Target, a YdhG-like domain-containing protein: MQRIEAKNIDEYLAAFNEPVKTHLIRLRETIRKAAPKAEEKMSYAIPTFFLGGKNLVHFAAFAKHIGFYPTPSAIAAFAKDLKAYPTSKGAVQFPLDKPLPLTLISKMVKYRVKENTALAARKKKKQS

Starting binder, a nanobody (VHH): EVQLVESGGGLVQAGGSLRLSCVASGITLEDSLTAWYRQPPGNERDWVATILGGRLAYADSVKGRFTVSRDNAKNTLYLQMNSLEPEDTATYYCWDLSERIWGQGTLVTVSS

Predicted complex (target, then binder):
Amino acid sequence: MQRIEAKNIDEYLAAFNEPVKTHLIRLRETIRKAAPKAEEKMSYAIPTFFLGGKNLVHFAAFAKHIGFYPTPSAIAAFAKDLKAYPTSKGAVQFPLDKPLPLTLISKMVKYRVKENTALAARKKKKQS
Amino acid sequence: EVQLVESGGGLVQAGGSLRLSCVASGITLEDSLTAWYRQPPGNERDWVATILGGRLAYADSVKGRFTVSRDNAKNTLYLQMNSLEPEDTATYYCWDLSERIWGQGTLVTVSS
């Protein structure tokens, strides 16, 4: 077991070798483009994007796949598009031996942006 | 059905050690992000340690004293707790991010 404590996504990515590092960089860039107002942070000791006062998505590398955690609502909303991948209530696994489905990931992130933005707008209106 | 079952809690004197176990069924811990949390009496759950594949992270309050490990053959997560302090008194839970599921917890009481 290797002990790794990353303070930010840059440090997290630096701990990986190719080709895993390139996959993670492309994933991070795809999320940035889909959620340009999201902040990067570390939650659960893994890369996290934060928007509208809540976690937006997480991702992490495993031995043979990347885990993507777009929340249970996004897993449910994209169930048909995710049929080719192992899924759980809140996660999908993307195998490292194939290209990441970046267009699908972008759509899921944009879905989550709309959810977080709508919740933030509702909370702001309720306070006013 | 996904299930996490913690065990190994008990009463221990300050300075002592305990080893907690979390047995998982319905998921493969090697492919999951699993974490230890603890809930001190009357308080919220606090993060303790995370294991993800072969990678580990610890809360500052337990670094150097606690060690998380995994036995893939037994699908079991361990928390080795050394140099226990009364402030470590809590119910300890394992949690899985993929399934968003908690175990039922195991109580650790550290007496002075």
């Amino acid at each position: 077991m290797q002990r790794i404590e990353a303070k930010n996504i840059d440090e997290y990515l630096a701990a990986f070798n190719e080709p895993v590092k390139t996959h993670l960089i492309r994933l991070r860039e795809t999320i940035r483009k889909a959620a340009p107002k999201a902040e990067e942070k570390m939650s659960y000791a893994i890369p996290t994007f934060f928007l509208g006062g809540k976690n937006l998505v997480h991702f992490a590398a495993f031995a043979k796949h990347i885990g993507f955690y777009p929340t249970p609502s996004a897993i449910a909303a994209f169930a048909k598009d995710l049929k080719a991948y192992p899924t759980s209530k809140g996660a999908v696994q993307f195998p490292l031996d194939k290209p990441l489905p970046l267009t699908l990931i972008s759509k899921m992130v944009k879905y989550r942006v709309k959810e977080n933005t709508a919740l933030a707008a509702r909370k702001k209106k309720k306070q006013s | 059905e996904v299930q996490l079952v913690e065990s190994g809690g008990g009463l221990v004197q300050a300075g002592g050690s305990l080893r907690l176990s979390c047995v998982a069924s319905g998921i493969t811990l090697e492919d999951s992000l699993t974490a230890w949390y603890r809930q001190p009496p009357g308080n919220e759950r606090d993060w303790v340690a995370t294991i993800l594949g072969g990678r580990l992270a610890y809360a500052d309050s337990v670094k150097g004293r606690f060690t998380v490990s995994r036995d893939n053959a037994k699908n079991t997560l361990y928390l080795q707790m050394n140099s226990l302090e009364p402030e470590d008194t809590a119910t300890y839970y394992c949690w899985d991010l993929s399934e968003r599921i908690w175990g039922q917890g195991t109580l650790v009481t550290v007496s002075s």

Residues are numbered sequentially along each chain, without an antibody numbering scheme. The site takes in the target's N-terminal segment, nearby helical residues such as Tyr12, a hydrophobic patch formed by Tyr44, Ile46, Phe62 and Tyr69, and the loop from Ser88 to Gly90. The starting binder lays CDR2 along the N-terminal segment, meets the patch with all three CDRs, and hydrogen bonds to the loop through CDR3. All structures and binding outcomes here are computed, and none has been measured.

The first mutant, Y58F+L97A+S98F+R100G, has greatly reduced predicted binding and no reliable pose. In the starting binder, Tyr58 rests on target Arg3, Leu97 on Tyr44 and Tyr69, and Arg100 on Pro72, while the backbone of Ser98 bonds to target Ser88 and Gly90. Two CDR3 side chains are cut back and another is enlarged, but their effects cannot be separated.

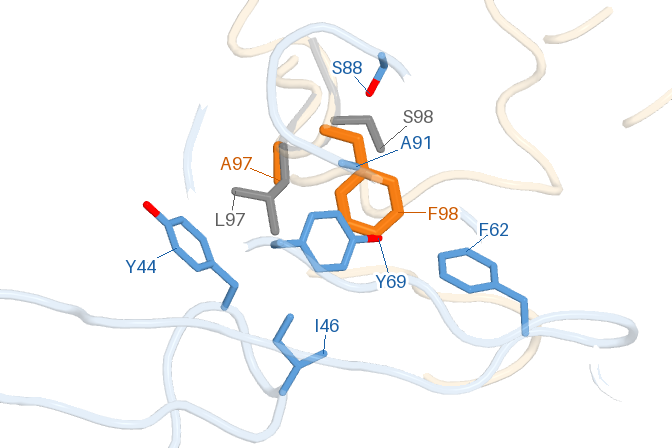
S98F and L97A laid onto the earlier pose near target Tyr44, Tyr69 and Ser88, with old side chains gray, new ones orange and target residues blue. Throughout, dashed lines are the polar contacts of just the one model drawn; some don't hold up in repeat predictions, and the text doesn't count them.

With D31Y+R55E+Y58E+L97Y, predicted binding falls sharply, and the model cannot place the binder with confidence. The original residues touch target His65, Ile4 and Phe16, Arg3, and Tyr44 and Tyr69, respectively. With so much of the interface altered, no single cause can be assigned.

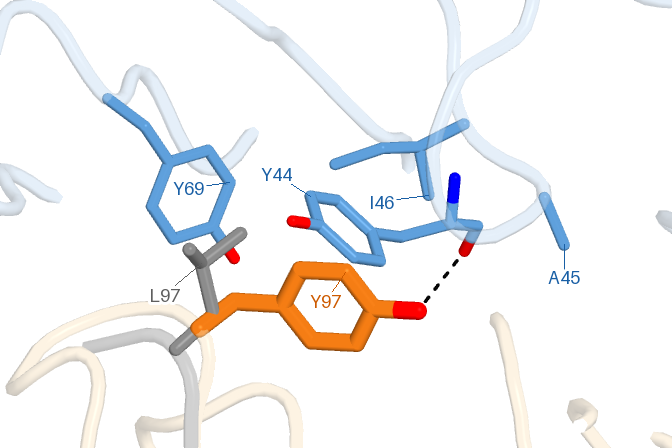
L97Y beside target Tyr44, Ile46 and Tyr69.

L52V improves predicted binding and becomes the best design so far. The binder's valine lies against target Ile46 and Phe62, just as leucine does, so a shorter, branched side chain may fit this hydrophobic surface more comfortably. Binder Arg55 loses its contact with target Ile4, however, and Leu56 its backbone bonds to Gln2 and Ile4, so the contacts alone do not explain the gain.

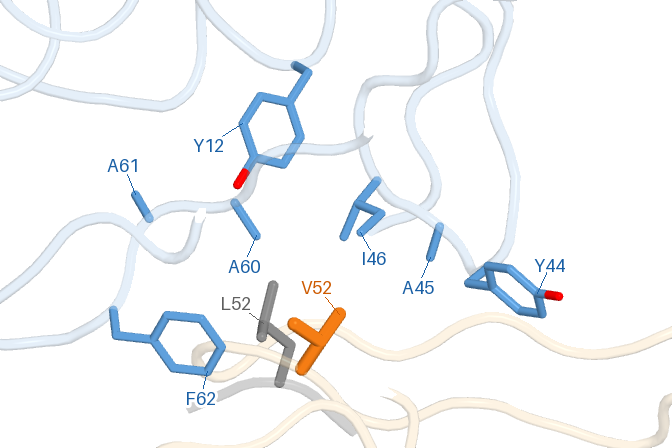
L52V with target Ile46, Ala60 and Phe62.

G53R, made on this Val52 design, reduces predicted binding. The CDR2 glycine only grazes target Ala61 and Phe62, whereas arginine presses against Phe16 and Phe62. The added contact may cost more than it returns, by crowding the loop or removing a backbone conformation that glycine allows.

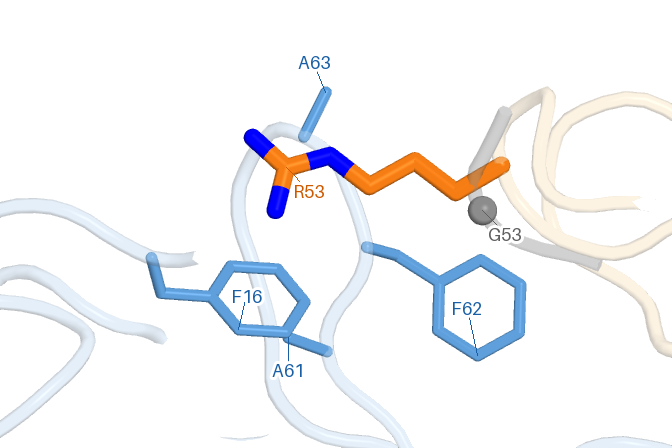
G53R among target Phe16, Ala61 and Phe62.

Predicted binding drops steeply for E30W+A57M+L97V+S98V, which yields no dependable complex. Beforehand, binder Glu30 skims target Phe62, Ala57 touches Glu5, Leu97 meets Tyr69, and Ser98 bonds to Ser88 and Gly90. Two adjacent β-branched residues could strain CDR3, though the other mutations may equally be responsible.

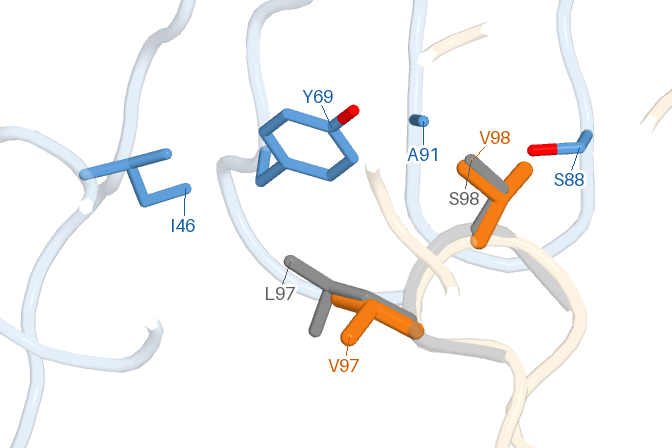
S98V and L97V laid onto the earlier pose near target Ile46, Tyr69 and Ser88.

G54R leaves predicted binding essentially unchanged, and the Val52 design stands. The binder's glycine lies at the fringe of target Met1 and Gln2, and arginine makes a backbone hydrogen bond to Gln2. Its side chain gains no partner, so it appears to be simply accommodated.

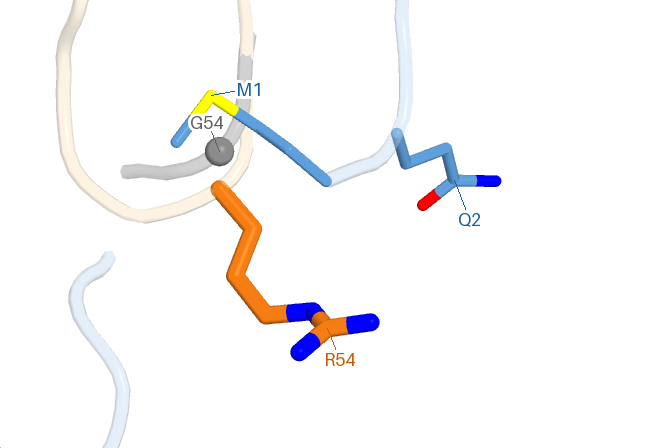
G54R beside target Met1 and Gln2.

For L97V alone, predicted binding is reduced. The binder's leucine contacts target Tyr69; valine touches both Tyr44 and Tyr69, and binder Leu33 also reaches Tyr69. These extra contacts do not account for the decline, although a short side chain branched close to the backbone may fill the space between the rings less well.

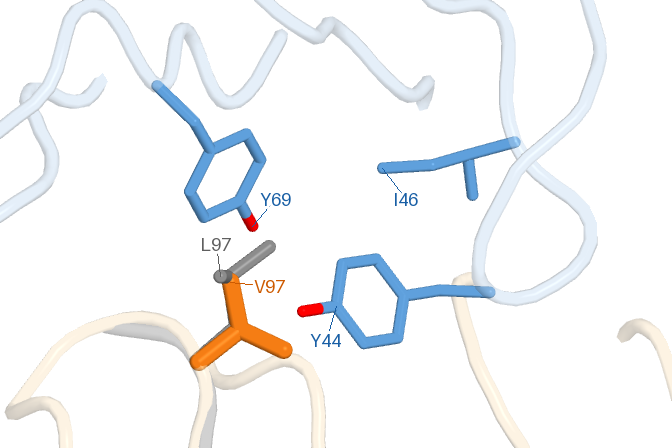
L97V with target Tyr44, Ile46 and Tyr69.

The mutant T50S+L56G+L97F+E99D shows a large reduction in predicted binding. Shortening binder residues 50 and 99 loosens their contacts with target Tyr44 and Ser88, and Gly56 only brushes the N-terminal segment. Phe97 meets target Tyr44 in place of Tyr69, while binder Leu33 and Trp95 leave Tyr44 and Arg55 leaves Tyr12. Thinner packing around Tyr44 is a plausible contributor.

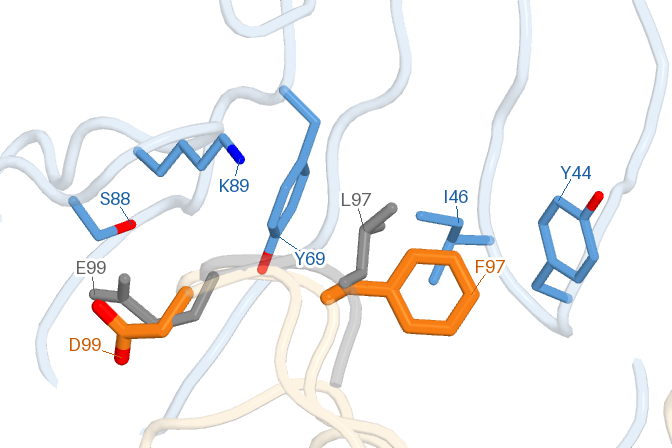
L97F and E99D near target Tyr44, Tyr69, Ser88 and Lys89.

R100E makes no appreciable difference to predicted binding and is not retained. Either CDR3 side chain rests on target Pro72, though binder Arg55 loses its contact with Tyr12. Tolerance of a charge reversal suggests that the contact at position 100 depends little on the charged tip.

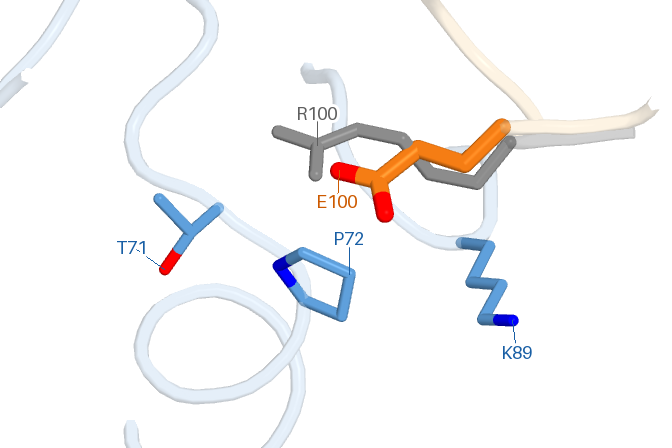
R100E beside target Thr71, Pro72 and Lys89.

Predicted binding is about the same with R55F, so the Val52 design remains the reference. The binder's arginine lies against target Tyr12 and Phe16, and phenylalanine adds Arg3 and Ala15 to these. New backbone bonds join binder Gly54 to target Arg3, and Leu56 to Arg3 and Glu5. A ring is chemically suited to the aromatic neighbors, but these additions bring no net gain.

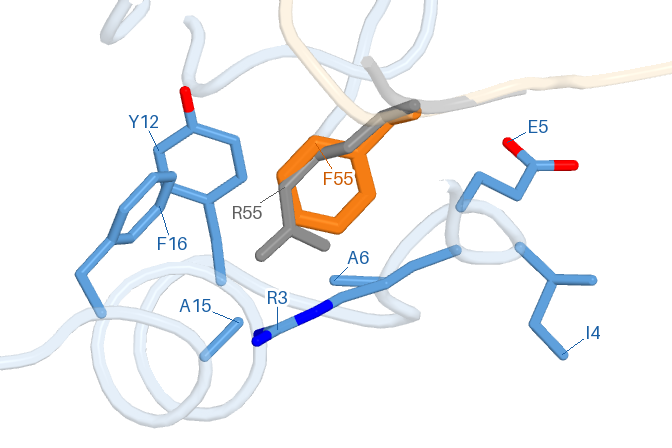
R55F with target Arg3, Tyr12, Ala15 and Phe16.

A57I has no clear effect on predicted binding and is set aside. The CDR2 residue trades contact with target Glu5 for Ala45, and binder Glu99 gains a hydrogen bond to the backbone of target Lys89. There seems to be room for a medium aliphatic side chain, without any reward for it.

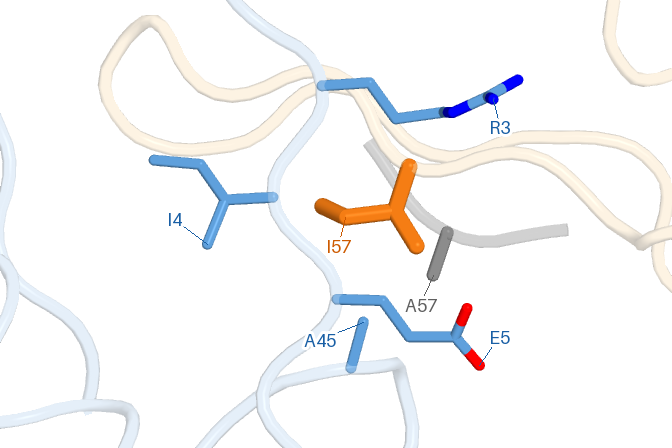
A57I near target Glu5 and Ala45.

With L56V, predicted binding is improved, and the best design so far now carries Val52 and Val56. The binder's leucine is only loosely associated with target residues 2 to 5, whereas valine contacts Met1 and forms backbone bonds to Gln2 and Ile4. Neighboring Arg55 leaves target Tyr12, packs against Gln2 and Ile4, and hydrogen bonds to Gln2. Valine favors an extended backbone, which may help CDR2 pair with the target's N-terminal segment like a β-strand.

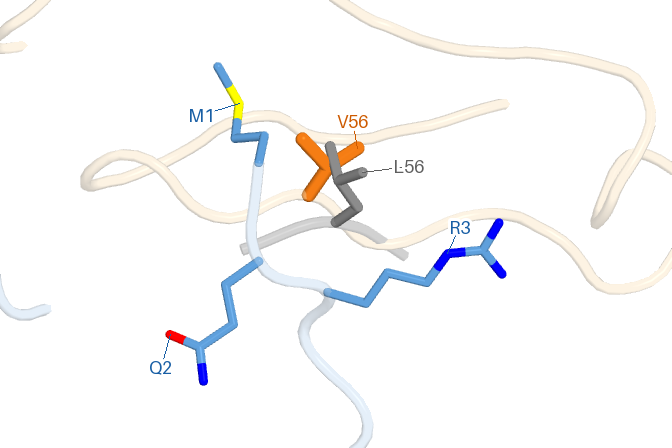
L56V beside target Met1, Gln2 and Arg3.

G53R on this background greatly reduces predicted binding. Arginine replaces the glycine's light touch on target Ala61 and Phe62 with packing against Phe62 and Ala63. Meanwhile binder Ile51 loses target Met1, and Arg55 loses both its interactions with Gln2. A bulky residue here probably disturbs how the rest of CDR2 sits.

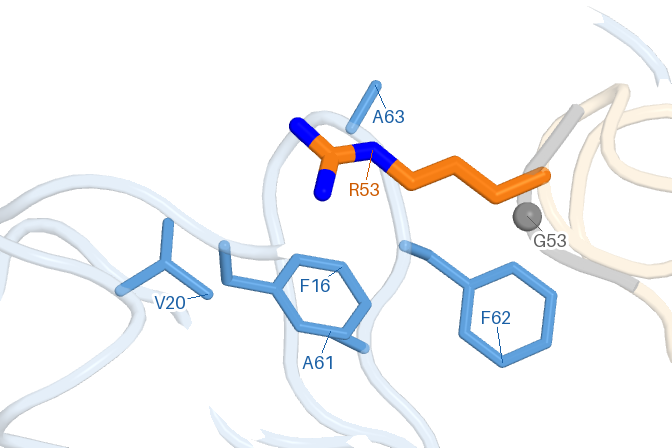
G53R near target Phe16, Phe62 and Ala63.

G54R+R55F+L97M+S98A improves predicted binding, and all four mutations pass into the best design so far. In CDR2, residue 54 goes from skimming target Met1 and Gln2 to packing on Ile4 and bonding to the backbones of Ile4 and Ala15. Phe55 gives up arginine's hydrogen bonds to target Gln2 and Ala15 but nestles among Ile4, Ala6, Tyr12, Ala15 and Phe16. In CDR3, Met97 keeps target Tyr44 and Tyr69 and also reaches His58, while Ala98 preserves serine's backbone bonds and adds one to Lys89.

Binder Ala35 and Tyr37 also close on target Tyr44, the latter with a hydrogen bond, as contacts with Met1 and the Val56 bond to Gln2 disappear. G54R and R55F are each neutral alone on the earlier background, so the gain could come from their pairing, from Val56 beside them, or from the CDR3 mutations.

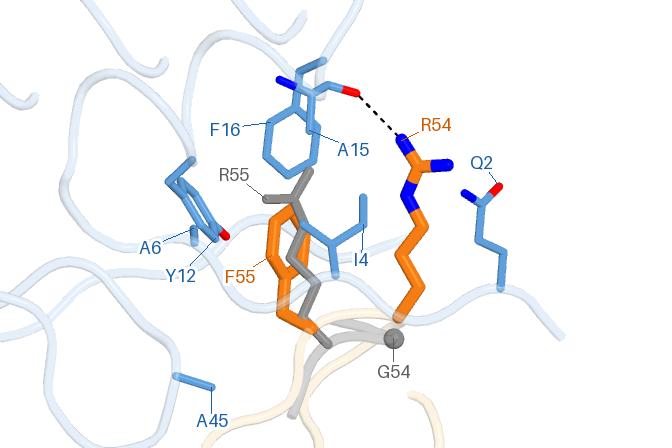
R55F and G54R near target Ile4, Tyr12, Ala15 and Phe16, with the old binder laid onto the new pose.

After E30G, predicted binding is much as before, and Glu30 stays. Both glutamate and glycine at this CDR1 position make only marginal contact with target Phe62, so the side chain appears to contribute little.

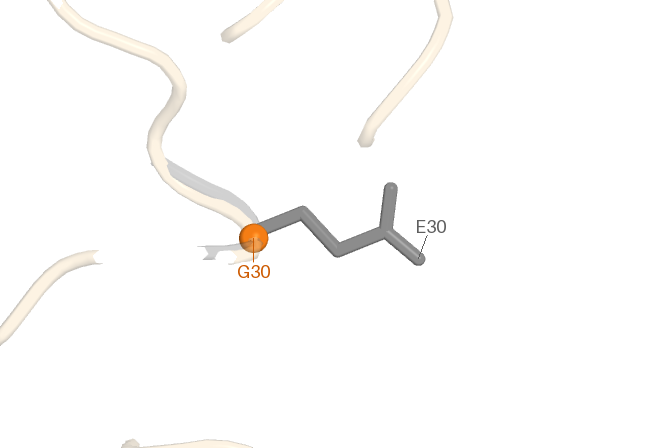
E30G, with no target residue close enough to be drawn.

R54Y+V56N+A98Y+R100Y lowers predicted binding. Binder Tyr54 keeps the backbone bond to target Ile4 and touches Met1, but lacks arginine's packing on Ile4 and bond to Ala15. Asn56 reproduces valine's contacts. Tyr98 gains packing on target Ser88, Ala91 and Gln93 while losing the backbone bond to Lys89, and Tyr100 adds Gly90 to Pro72 and Lys89. Binder Ala57 meets target Glu5, and Ala35 leaves Tyr44. The added aromatic surface seemingly fails to make up for the losses.

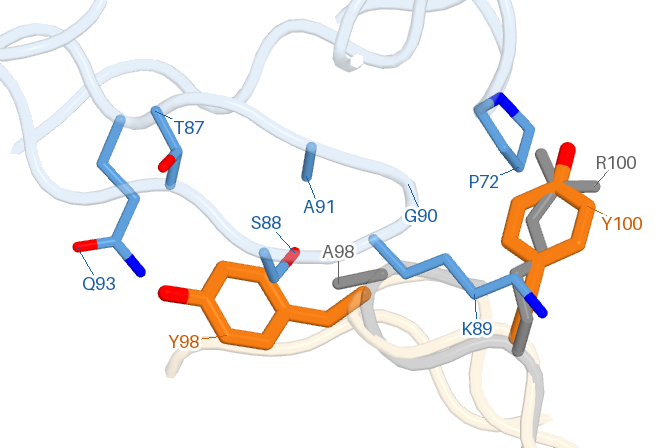
A98Y and R100Y with target Pro72, Ser88, Lys89, Gly90 and Gln93.

Predicted binding is much reduced by D31E+L33K+V52T+R54D. Binder Glu31 still meets target His65, Lys33 meets Tyr44 and Ile46, and Thr52 meets Ile46 and Phe62, but the last two now put polar groups against hydrophobic surface. Asp54 keeps the backbone bond to target Ile4 and forms a salt bridge with Arg3, giving up the Ile4 packing and Ala15 bond. Binder Ala35 and Tyr37 withdraw from target Tyr44, although Ala57 reaches it. The cost of burying polar groups may contribute, but no mutation is isolated.

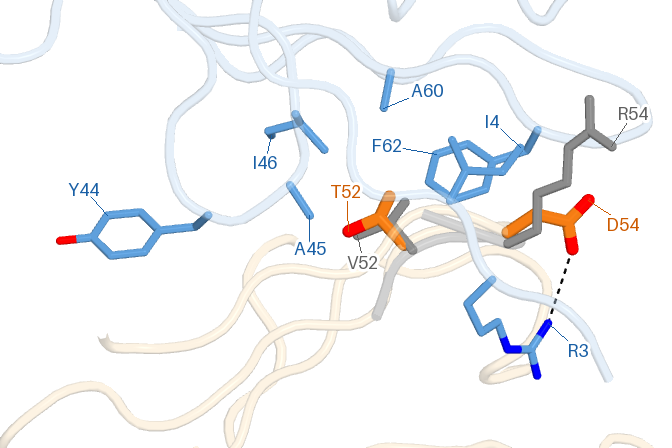
R54D and V52T near target Arg3, Ile4, Ile46 and Phe62.

A57Y causes a large fall in predicted binding. The binder's alanine touches only target Ala45, while tyrosine also reaches Ile4 and Glu5. Binder Leu33 and Ala35 lose their packing on target Tyr44, and Tyr37 its hydrogen bond, even as Met97 gains Ile46 and Glu99 gains Ser88. Since isoleucine is tolerated at position 57 on an earlier background, the larger ring probably wedges the binder out of its seat.

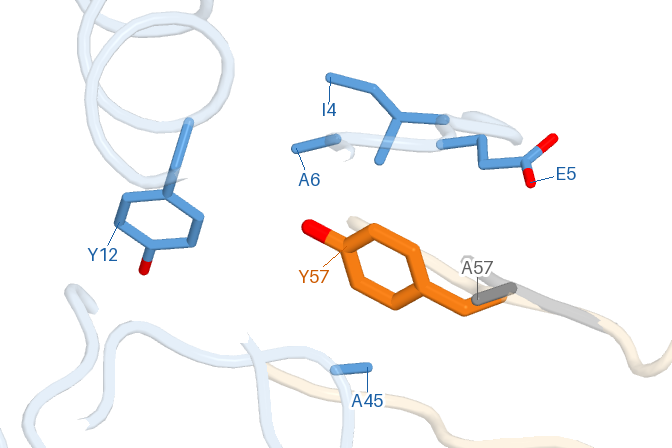
A57Y near target Ile4, Glu5 and Ala45, with the old binder laid onto the new pose.

M97F leaves predicted binding effectively unchanged, and Met97 is kept. The binder's phenylalanine holds target Tyr44 and Tyr69 but not His58. Binder Leu33, Ala35 and Tyr37 lose interactions with target Tyr44, while Thr50 gains Ala45 and Arg100 gains Gly90. A57Y loses the same Tyr44 interactions, so their loss alone cannot explain that mutant's decline.

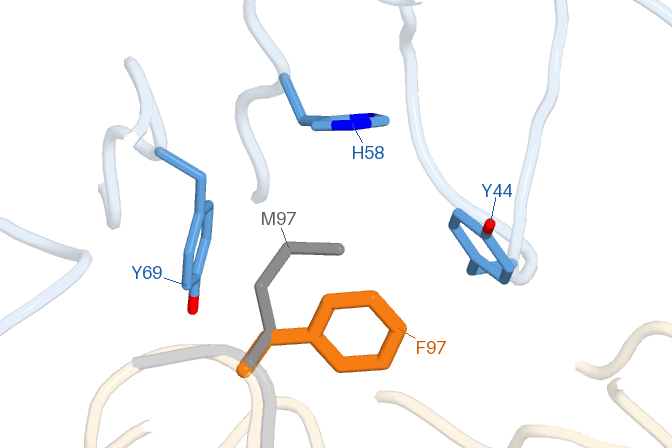
M97F with target Tyr44, His58 and Tyr69.

The best design overall is L52V+G54R+R55F+L56V+L97M+S98A, with a confidently modelled interface and greatly improved predicted binding relative to the start.

Its sequence is: EVQLVESGGGLVQAGGSLRLSCVASGITLEDSLTAWYRQPPGNERDWVATIVGRFVAYADSVKGRFTVSRDNAKNTLYLQMNSLEPEDTATYYCWDMAERIWGQGTLVTVSS

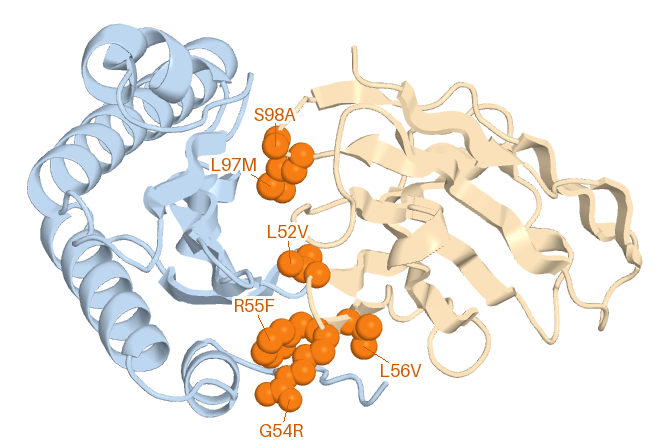
The final complex, with the target pale blue, the binder pale orange and the side chains that differ from the start as orange spheres.

Against this target, the predictions favor a CDR2 that pairs its backbone with the N-terminal segment and a largely hydrophobic face around Tyr44. The clearest single preferences are for valine over leucine at binder position 52, against target Ile46 and Phe62, and at position 56, beside Arg3 and Ile4. Binder Arg54 and Phe55 suit the surface between target Ile4 and Phe16, though they help only as part of a combination. Binder Leu33, Ala35, Tyr37, Trp47, Thr50 and Trp95 surround target Tyr44. Position 97 is served by a sizeable nonpolar side chain, such as methionine or phenylalanine, spanning target Tyr44 and Tyr69, and alanine at 98 is enough for backbone bonding to the Ser88 loop. Positions 30 and 100 appear permissive.

The predictions argue against arginine in place of binder Gly53, tyrosine at 57 and valine at 97. Less certainly, because the evidence comes from combined mutations, they discourage polar residues at 33 and 52 and bulky ones at 98. Throughout, added contacts are a weaker guide to predicted binding than how well a side chain appears to fit its place.